Designing a minibinder against a Legionella SRPBCC family protein

The target was an SRPBCC family protein from Legionella qingyii, or possibly one domain of it. Its site combined a strand near the C-terminus with neighboring helices and loops, and the binder was a 70-residue miniprotein with a strand and three helices. All structures and outcomes here were computed, and none was confirmed by experiment.

The target sequence was: MPMEVGIEIHKPMSRLVNFVAQQKNMPLWTCHQSIIATKHGYYEIRSRSRYSLDTKIKKIDESTACIIYKWVHSTYEYQVCIYITKINLKKSYIYMHMTDKKFIPVFKSELRVLKSILEKKDYPEKQRDYLKINRHHIHIYKTF

The starting binder was: GSWSFSIDSSSFSPEQRRIFEEFEEFYPEITKPFPPPETLEELLAEVQEYLRILAFYLDAYGIDLDDLLS

This is the structural model for those sequences.
């Protein structure tokens, strides 16, 4: 059974849709940090790979929209659908149907960051050097 | 050959270990299309990304990465 994972955000639906649908905003609230804009569109760079990244807004009805993100690299294609629904003029609900429980924690964290940004409870965007802070717990080795 | 890394989890509590093992099943699903790193520089960039995503994951459980790895 797919699980619904979502959060209530105290902002109008249009505010959520406009923010979430813009690829340039993804590094602000998701684990997708390396989003670049070019004359040919948006791309995500992850490690050593470049993925074409498209978004699409699908209006389901007056009170519900689906934001579709689509990554493409060579023949590989991956798609995510995030639903945004109107609760009232000042409140919205944003959610995803998740079939794999392993993805739930990261999405919950992303939603909490999104809520904080949209409700003006800013997260300072300071780049942490996680490797320097945690070097002592990481064993690095070469495989042959 | 290629470069790899691992996390010292020997001091994790049973709850921390369960959550870490859950993350370890999650993380490969988002890195499947990426080839393994061939240089140390590439590995270090991957470790930075891994730790950032782990911090994101742990936040859902109210766990601070620095506390986990202290």

We began with F56K in the binder's second helix, where the phenylalanine lay against target T30, S109 and E110. Binding-wise, the mutant was predicted to be impaired. No reliable pose emerged, but lysine probably could not replace the broad, nonpolar ring.

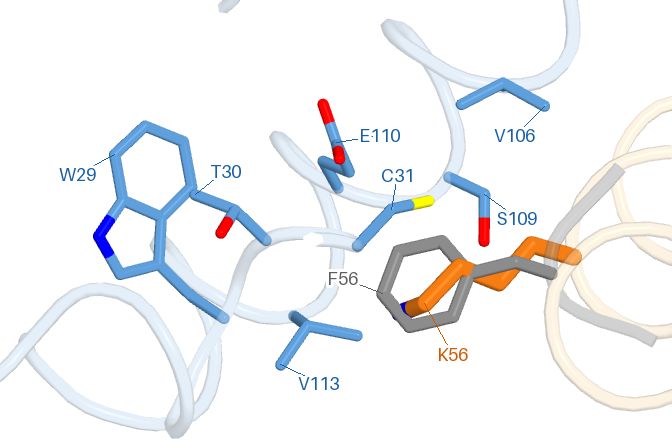
F56K beside target T30, S109 and E110, with the old side chain in gray, the new one in orange and target residues in blue. Dashes in these pictures mark polar contacts in a single prediction; the description keeps to bonds found in a majority of the models.

F56H put a smaller, more polar ring in place of that same phenylalanine. If the binder took on this mutation, its modelled engagement would be weakened. The placement was again uncertain, and the result suggested that the spot needed size or hydrophobicity as well as a ring.

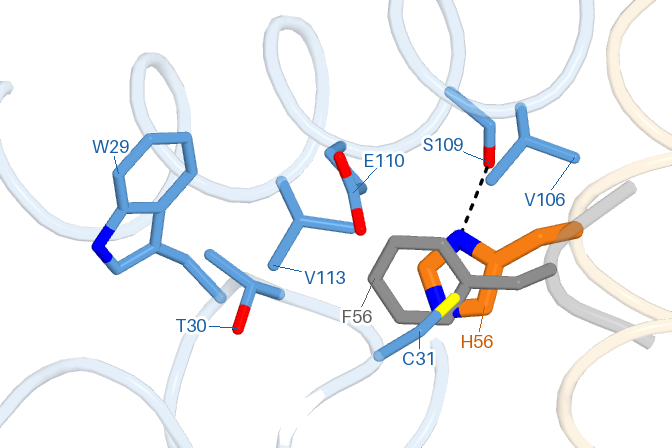
F56H with target T30, S109 and E110.

E46D shortened a glutamate in the second helix that had no consistent target contact. Given this mutation, the binder was expected to surpass the starting design. The aspartate formed a salt bridge with target R48, perhaps because the shorter side chain held its charge in a better position. This became the best design so far.

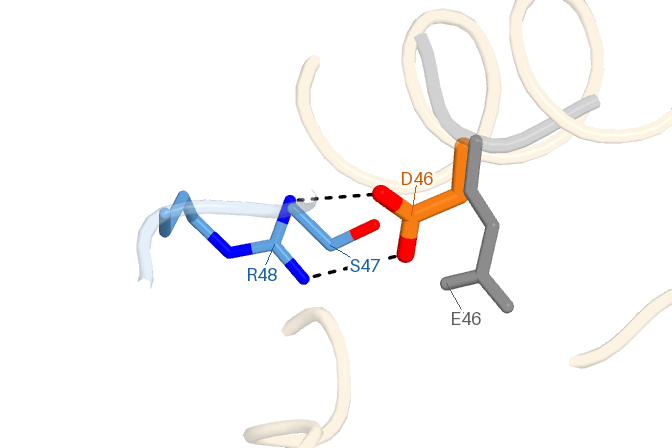
E46D with target S47 and R48.

Q48E, in the same helix, changed a glutamine that hydrogen-bonded to the backbone of target R128, Y130 and L131 and touched D129. After this mutation, the binder was predicted to bind much as before. Glutamate kept the bonds to Y130 and L131, which may have made up for placing a negative charge near D129. We kept the glutamine.

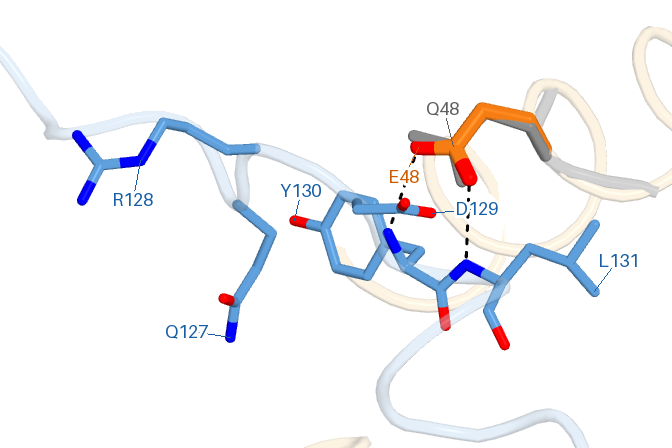
Q48E with target R128, D129, Y130 and L131.

In the binder's first helix, F26R replaced a ring nestled against target K102, F103 and V106. Introducing it sharply decreased the predicted affinity. There was no dependable pose to inspect, but a positive charge plausibly suited neither the nonpolar patch nor the nearby lysine.

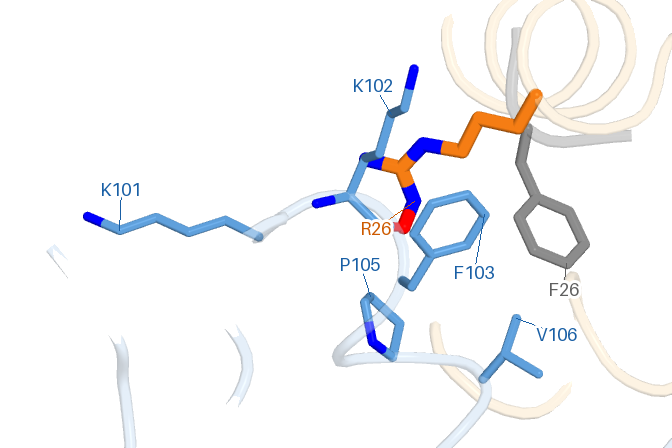
F26R with target K102, F103 and V106.

The next mutant combined F5Y, A55P, Y57R and L69Y. Binder F5, in the strand, had touched target I138, while A55 rested on Y130. Binder Y57 met target P105 and the K102 backbone, and L69, in the third helix, met N134 and H137. In modelled binding, the mutant was severely impaired, and it had no trustworthy pose. Proline may have disrupted the second helix, though no single mutation could be blamed.

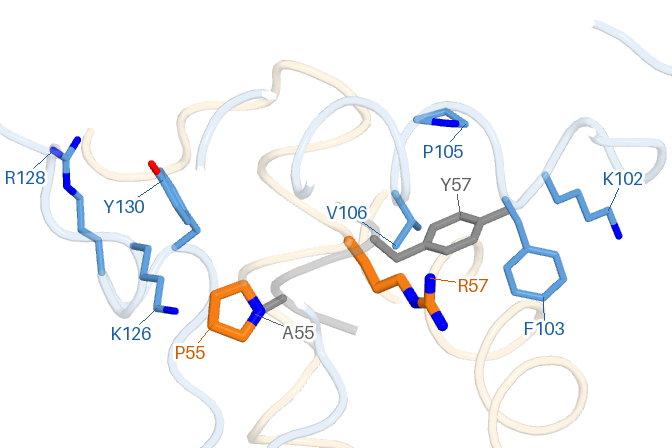
Y57R and A55P with target K102, P105, V106 and Y130.

We then paired Q48R with F56K, replacing the glutamine at the target's R128 to L131 backbone and the ring that now spanned T30, C31, S109 and E110. With both, engagement was predicted to be reduced. The arginine formed a salt bridge with target D129, while the lysine retained only C31 and a backbone hydrogen bond to S109. Losing the ring was the probable cost, since F56K had also hurt alone.

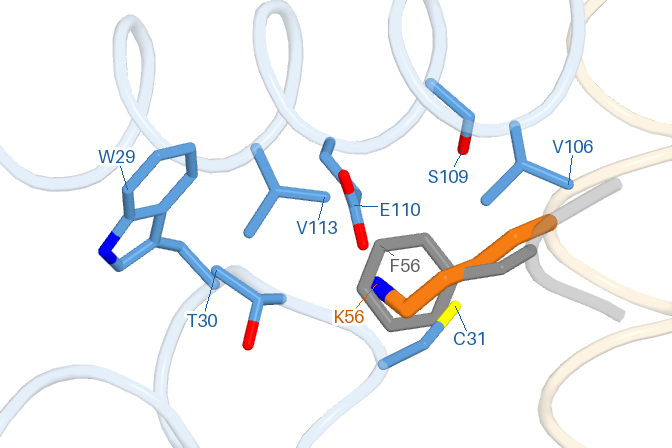
F56K with target T30, C31, S109 and E110.

F26L and Y57K replaced two binder aromatics, the first lying on target K102, F103 and V106 and the second meeting K102 and P105. This mutant was expected to fall far short of the best design so far. The model could not place it with confidence. Removing both rings may have left this target helix poorly covered, but their shares could not be separated.

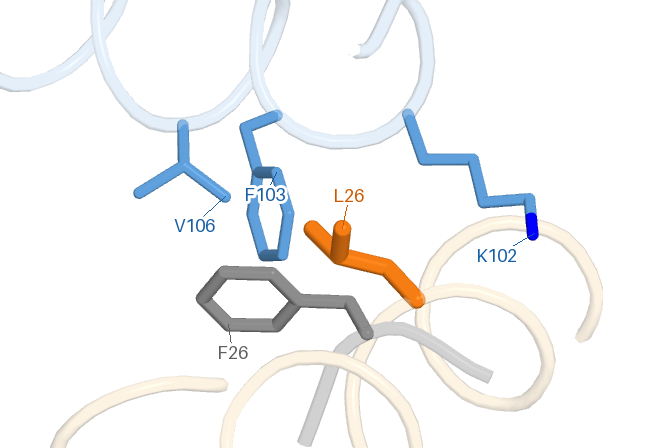
F26L with target K102, F103 and V106.

Next came S6A, P36A, E42M and E49S together. Binder S6 paired through its backbone with target H139, loop residue P36 grazed R48, and in the second helix E42 leaned on R48 and E49 made a salt bridge with R46. Afterward, the binder was expected to bind about as tightly, and we did not keep the set. Alanine preserved the strand pairing, which uses no side chain, and methionine still touched target R48. The salt bridges from binder positions 46 and 49 both vanished, so neither seemed indispensable in this setting.

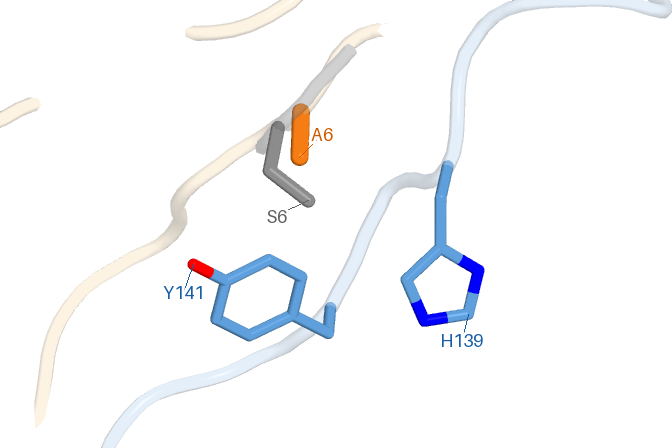
S6A with target H139 and Y141.

F5Y alone added a hydroxyl to the strand residue touching target I138. Introducing it left the predicted affinity about the same, and F5 stayed. Tyrosine only brushed target I138 through Y141. This tolerance pointed to the other mutations as the likelier trouble in the earlier mutant containing F5Y.

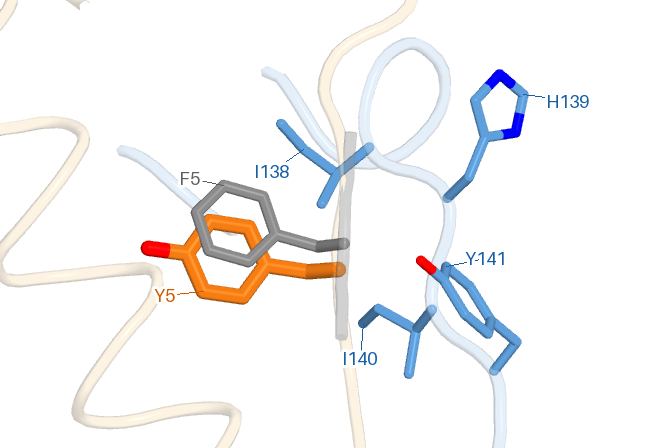
F5Y with target I138, H139, I140 and Y141.

E49D shortened the binder glutamate that paired with target R46. Binding-wise, the prediction was essentially unchanged, so E49 remained. Aspartate hardly reached the arginine, again suggesting a dispensable salt bridge, although new contacts elsewhere may have compensated.

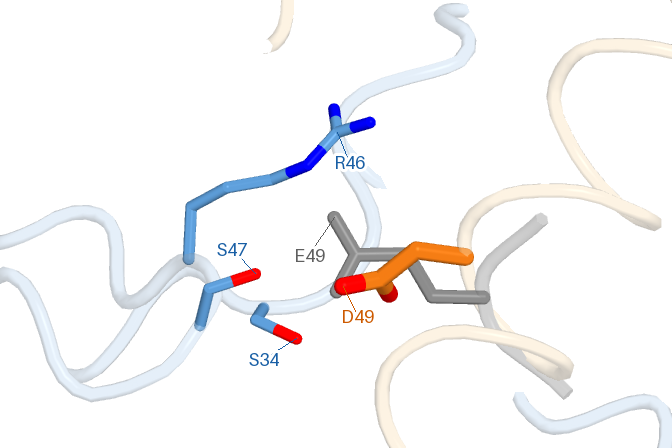
E49D with target R46 and S47.

L44F and F56E, both in the second helix, changed a leucine on target L131 and the ring beside T30, C31, S109 and E110. If the binder took on both, its computed engagement would be greatly weakened. No convincing pose was found. An acid near target E110 could have been repelled, and other polar replacements of F56 had fared poorly, but L44F may also have contributed.

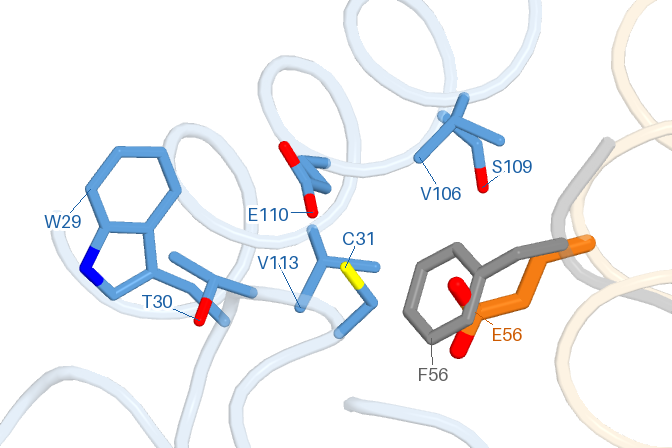
F56E with target T30, C31, S109 and E110.

E29Y and P33M altered a first-helix glutamate on target F103 and a loop proline on target Y51. The mutant was expected to roughly equal the best design so far, and was set aside. Tyrosine reached both K102 and F103, while methionine left Y51 and merely skimmed S49, so a gain and a loss may have cancelled.

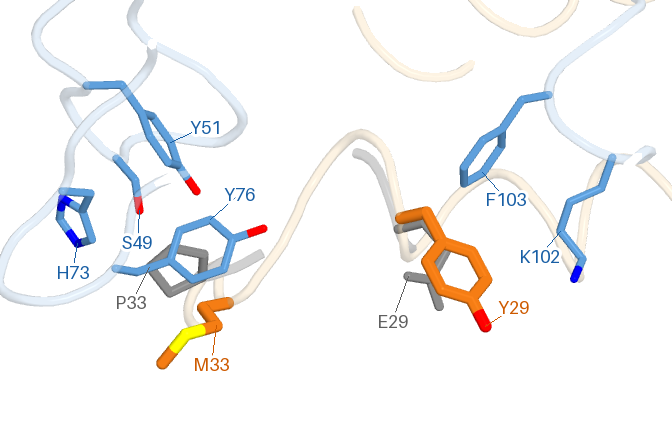
P33M and E29Y with target S49, Y51, K102 and F103.

We returned to Q48R, this time alone, replacing the glutamine bonded to the target's R128, Y130 and L131 backbone. After this mutation, the binder was predicted to bind more tightly, and we carried it forward. Arginine gave up those hydrogen bonds for a salt bridge with target D129 and packing on L131. Its positive tip and long stem apparently suited an acid beside a nonpolar residue. This also implicated F56K in the earlier pairing.

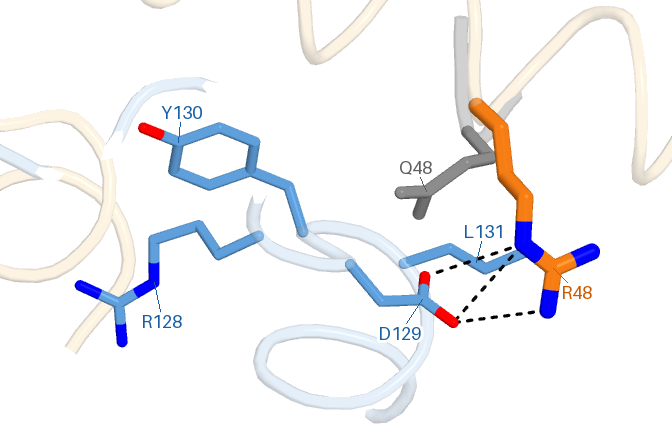
Q48R with target D129, Y130 and L131.

I30M and A60G came together. Binder I30, in the first helix, touched target F103, and A60, in the second, touched P105; their backbones hydrogen-bonded to target R46 and S109, respectively. Introducing the pair increased the predicted affinity, and both were kept. Methionine now lay on target C31, glycine made only faint contacts, and binder D59 gained a hydrogen bond to S109. The flexible methionine or the room left by glycine could have allowed a closer fit.

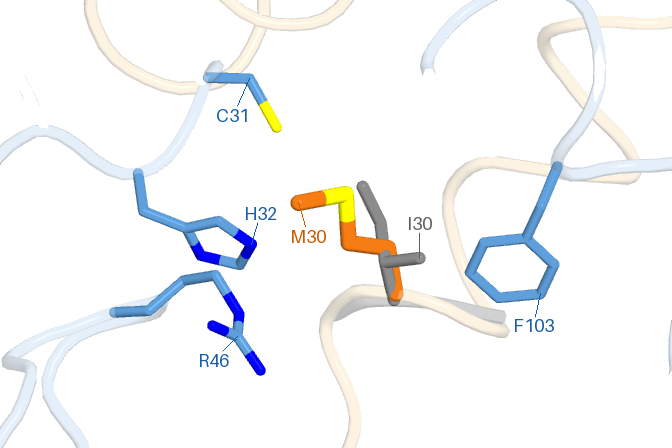
I30M with target C31, R46 and F103.

G60L put a bulky side chain where glycine had lightly touched target P105, K108 and S109. Modelled binding was heavily impaired. Leucine did pack on P105 and K108, but binder Y61 lost P105, and binder D8 and M30 lost contacts too. Since alanine and glycine had both been accommodated, leucine was probably too large and shifted the binder.

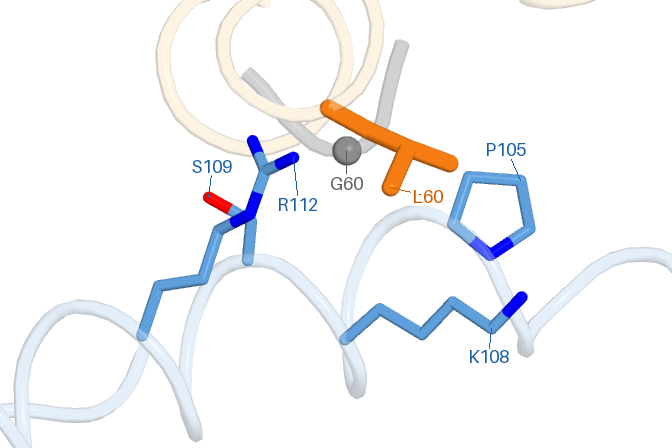
G60L with target P105, K108 and S109.

F34N changed a binder loop residue that rested on target S47. With it, engagement was predicted to be preserved, and we stayed with F34. Asparagine still touched S47 and added a hydrogen bond to its backbone, so this polar spot did not seem to need a ring.

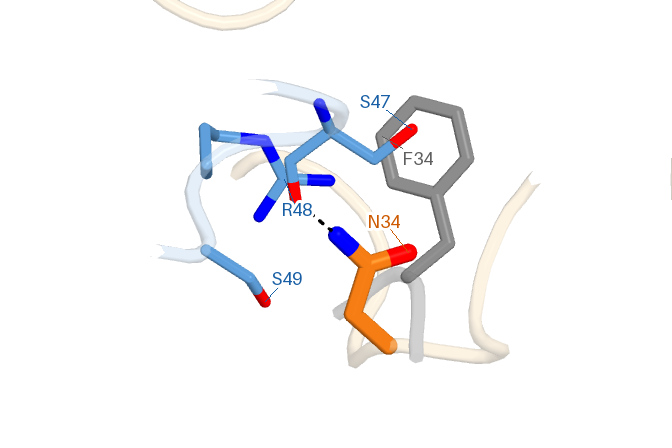
F34N with target S47 and R48.

S2T, in the binder's strand, changed a serine that hydrogen-bonded to target T143 through backbone and side chain. The mutant was expected to match the best design so far, and was not adopted. Threonine made the same bonds, and its extra methyl apparently added little.

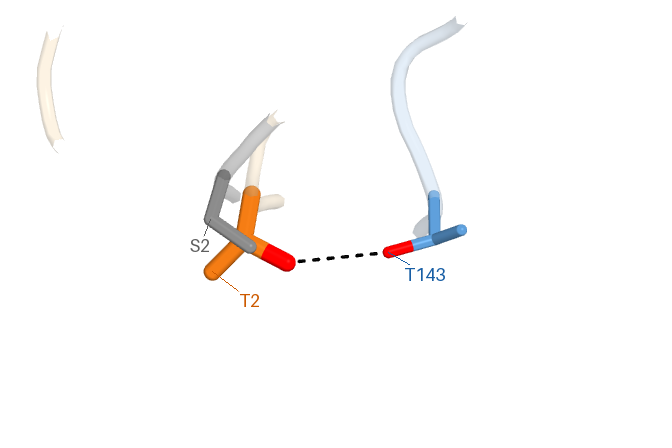
S2T with target T143.

Another mutant combined S2H, E29L, A45E and Y57F. Binder S2 bonded to target T143, and E29 lay on F103, close to the like charge of D100. In the second helix, A45 had no regular partner and Y57 covered target P105 and V106. After these mutations, the binder was expected to bind more tightly, and all were kept. Leucine packed on target D100, K102 and F103, histidine and phenylalanine preserved their predecessors' contacts, and glutamate just reached target R48. Relief of the repulsion near D100 was a plausible contributor, though no mutation was tested alone.

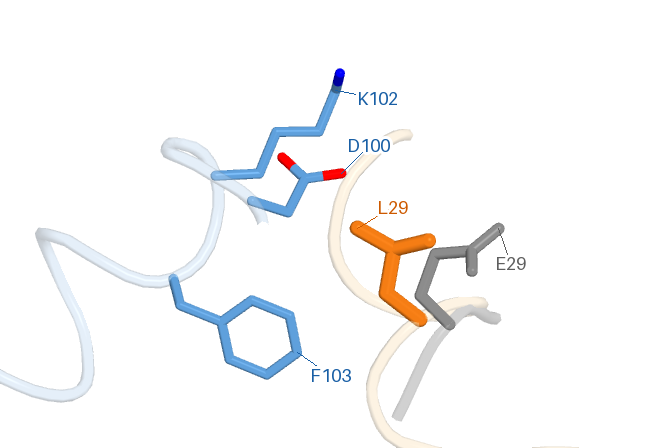
E29L with target D100, K102 and F103.

That mutant was the best overall, with a confidently modelled interface and far better predicted binding than the start. It carried S2H, E29L, I30M, A45E, E46D, Q48R, Y57F and A60G.

Its sequence was: GHWSFSIDSSSFSPEQRRIFEEFEEFYPLMTKPFPPPETLEELLEDVREYLRILAFFLDGYGIDLDDLLS

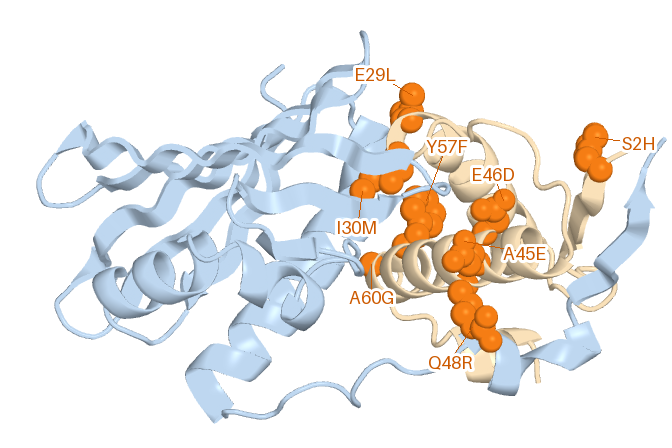
The final complex, with the target in pale blue, the binder in pale orange and side chains that differ from the start as orange spheres.

So what did this target want? The predictions favored phenylalanine at binder position 26, against target K102, F103 and V106, and at 56, against T30, C31, S109 and E110. They favored arginine at binder 48, facing target D129, and aspartate at 46, facing target R48. With less certainty, because these changes came in groups, they favored nonpolar side chains at binder 29 and 30 and an aromatic ring at 57. The binder's strand paired with target H137 to T143 largely through backbone and tolerated the substitutions at 2 and 6, as well as tyrosine at 5. Binder positions 34 and 49 were also forgiving.

The predictions argued against arginine at binder 26, charged or polar replacements at 56, and bulk at 60, where glycine or alanine fitted. Proline at 55 and a positive charge at 57 were suspect too, though each appeared only alongside other mutations.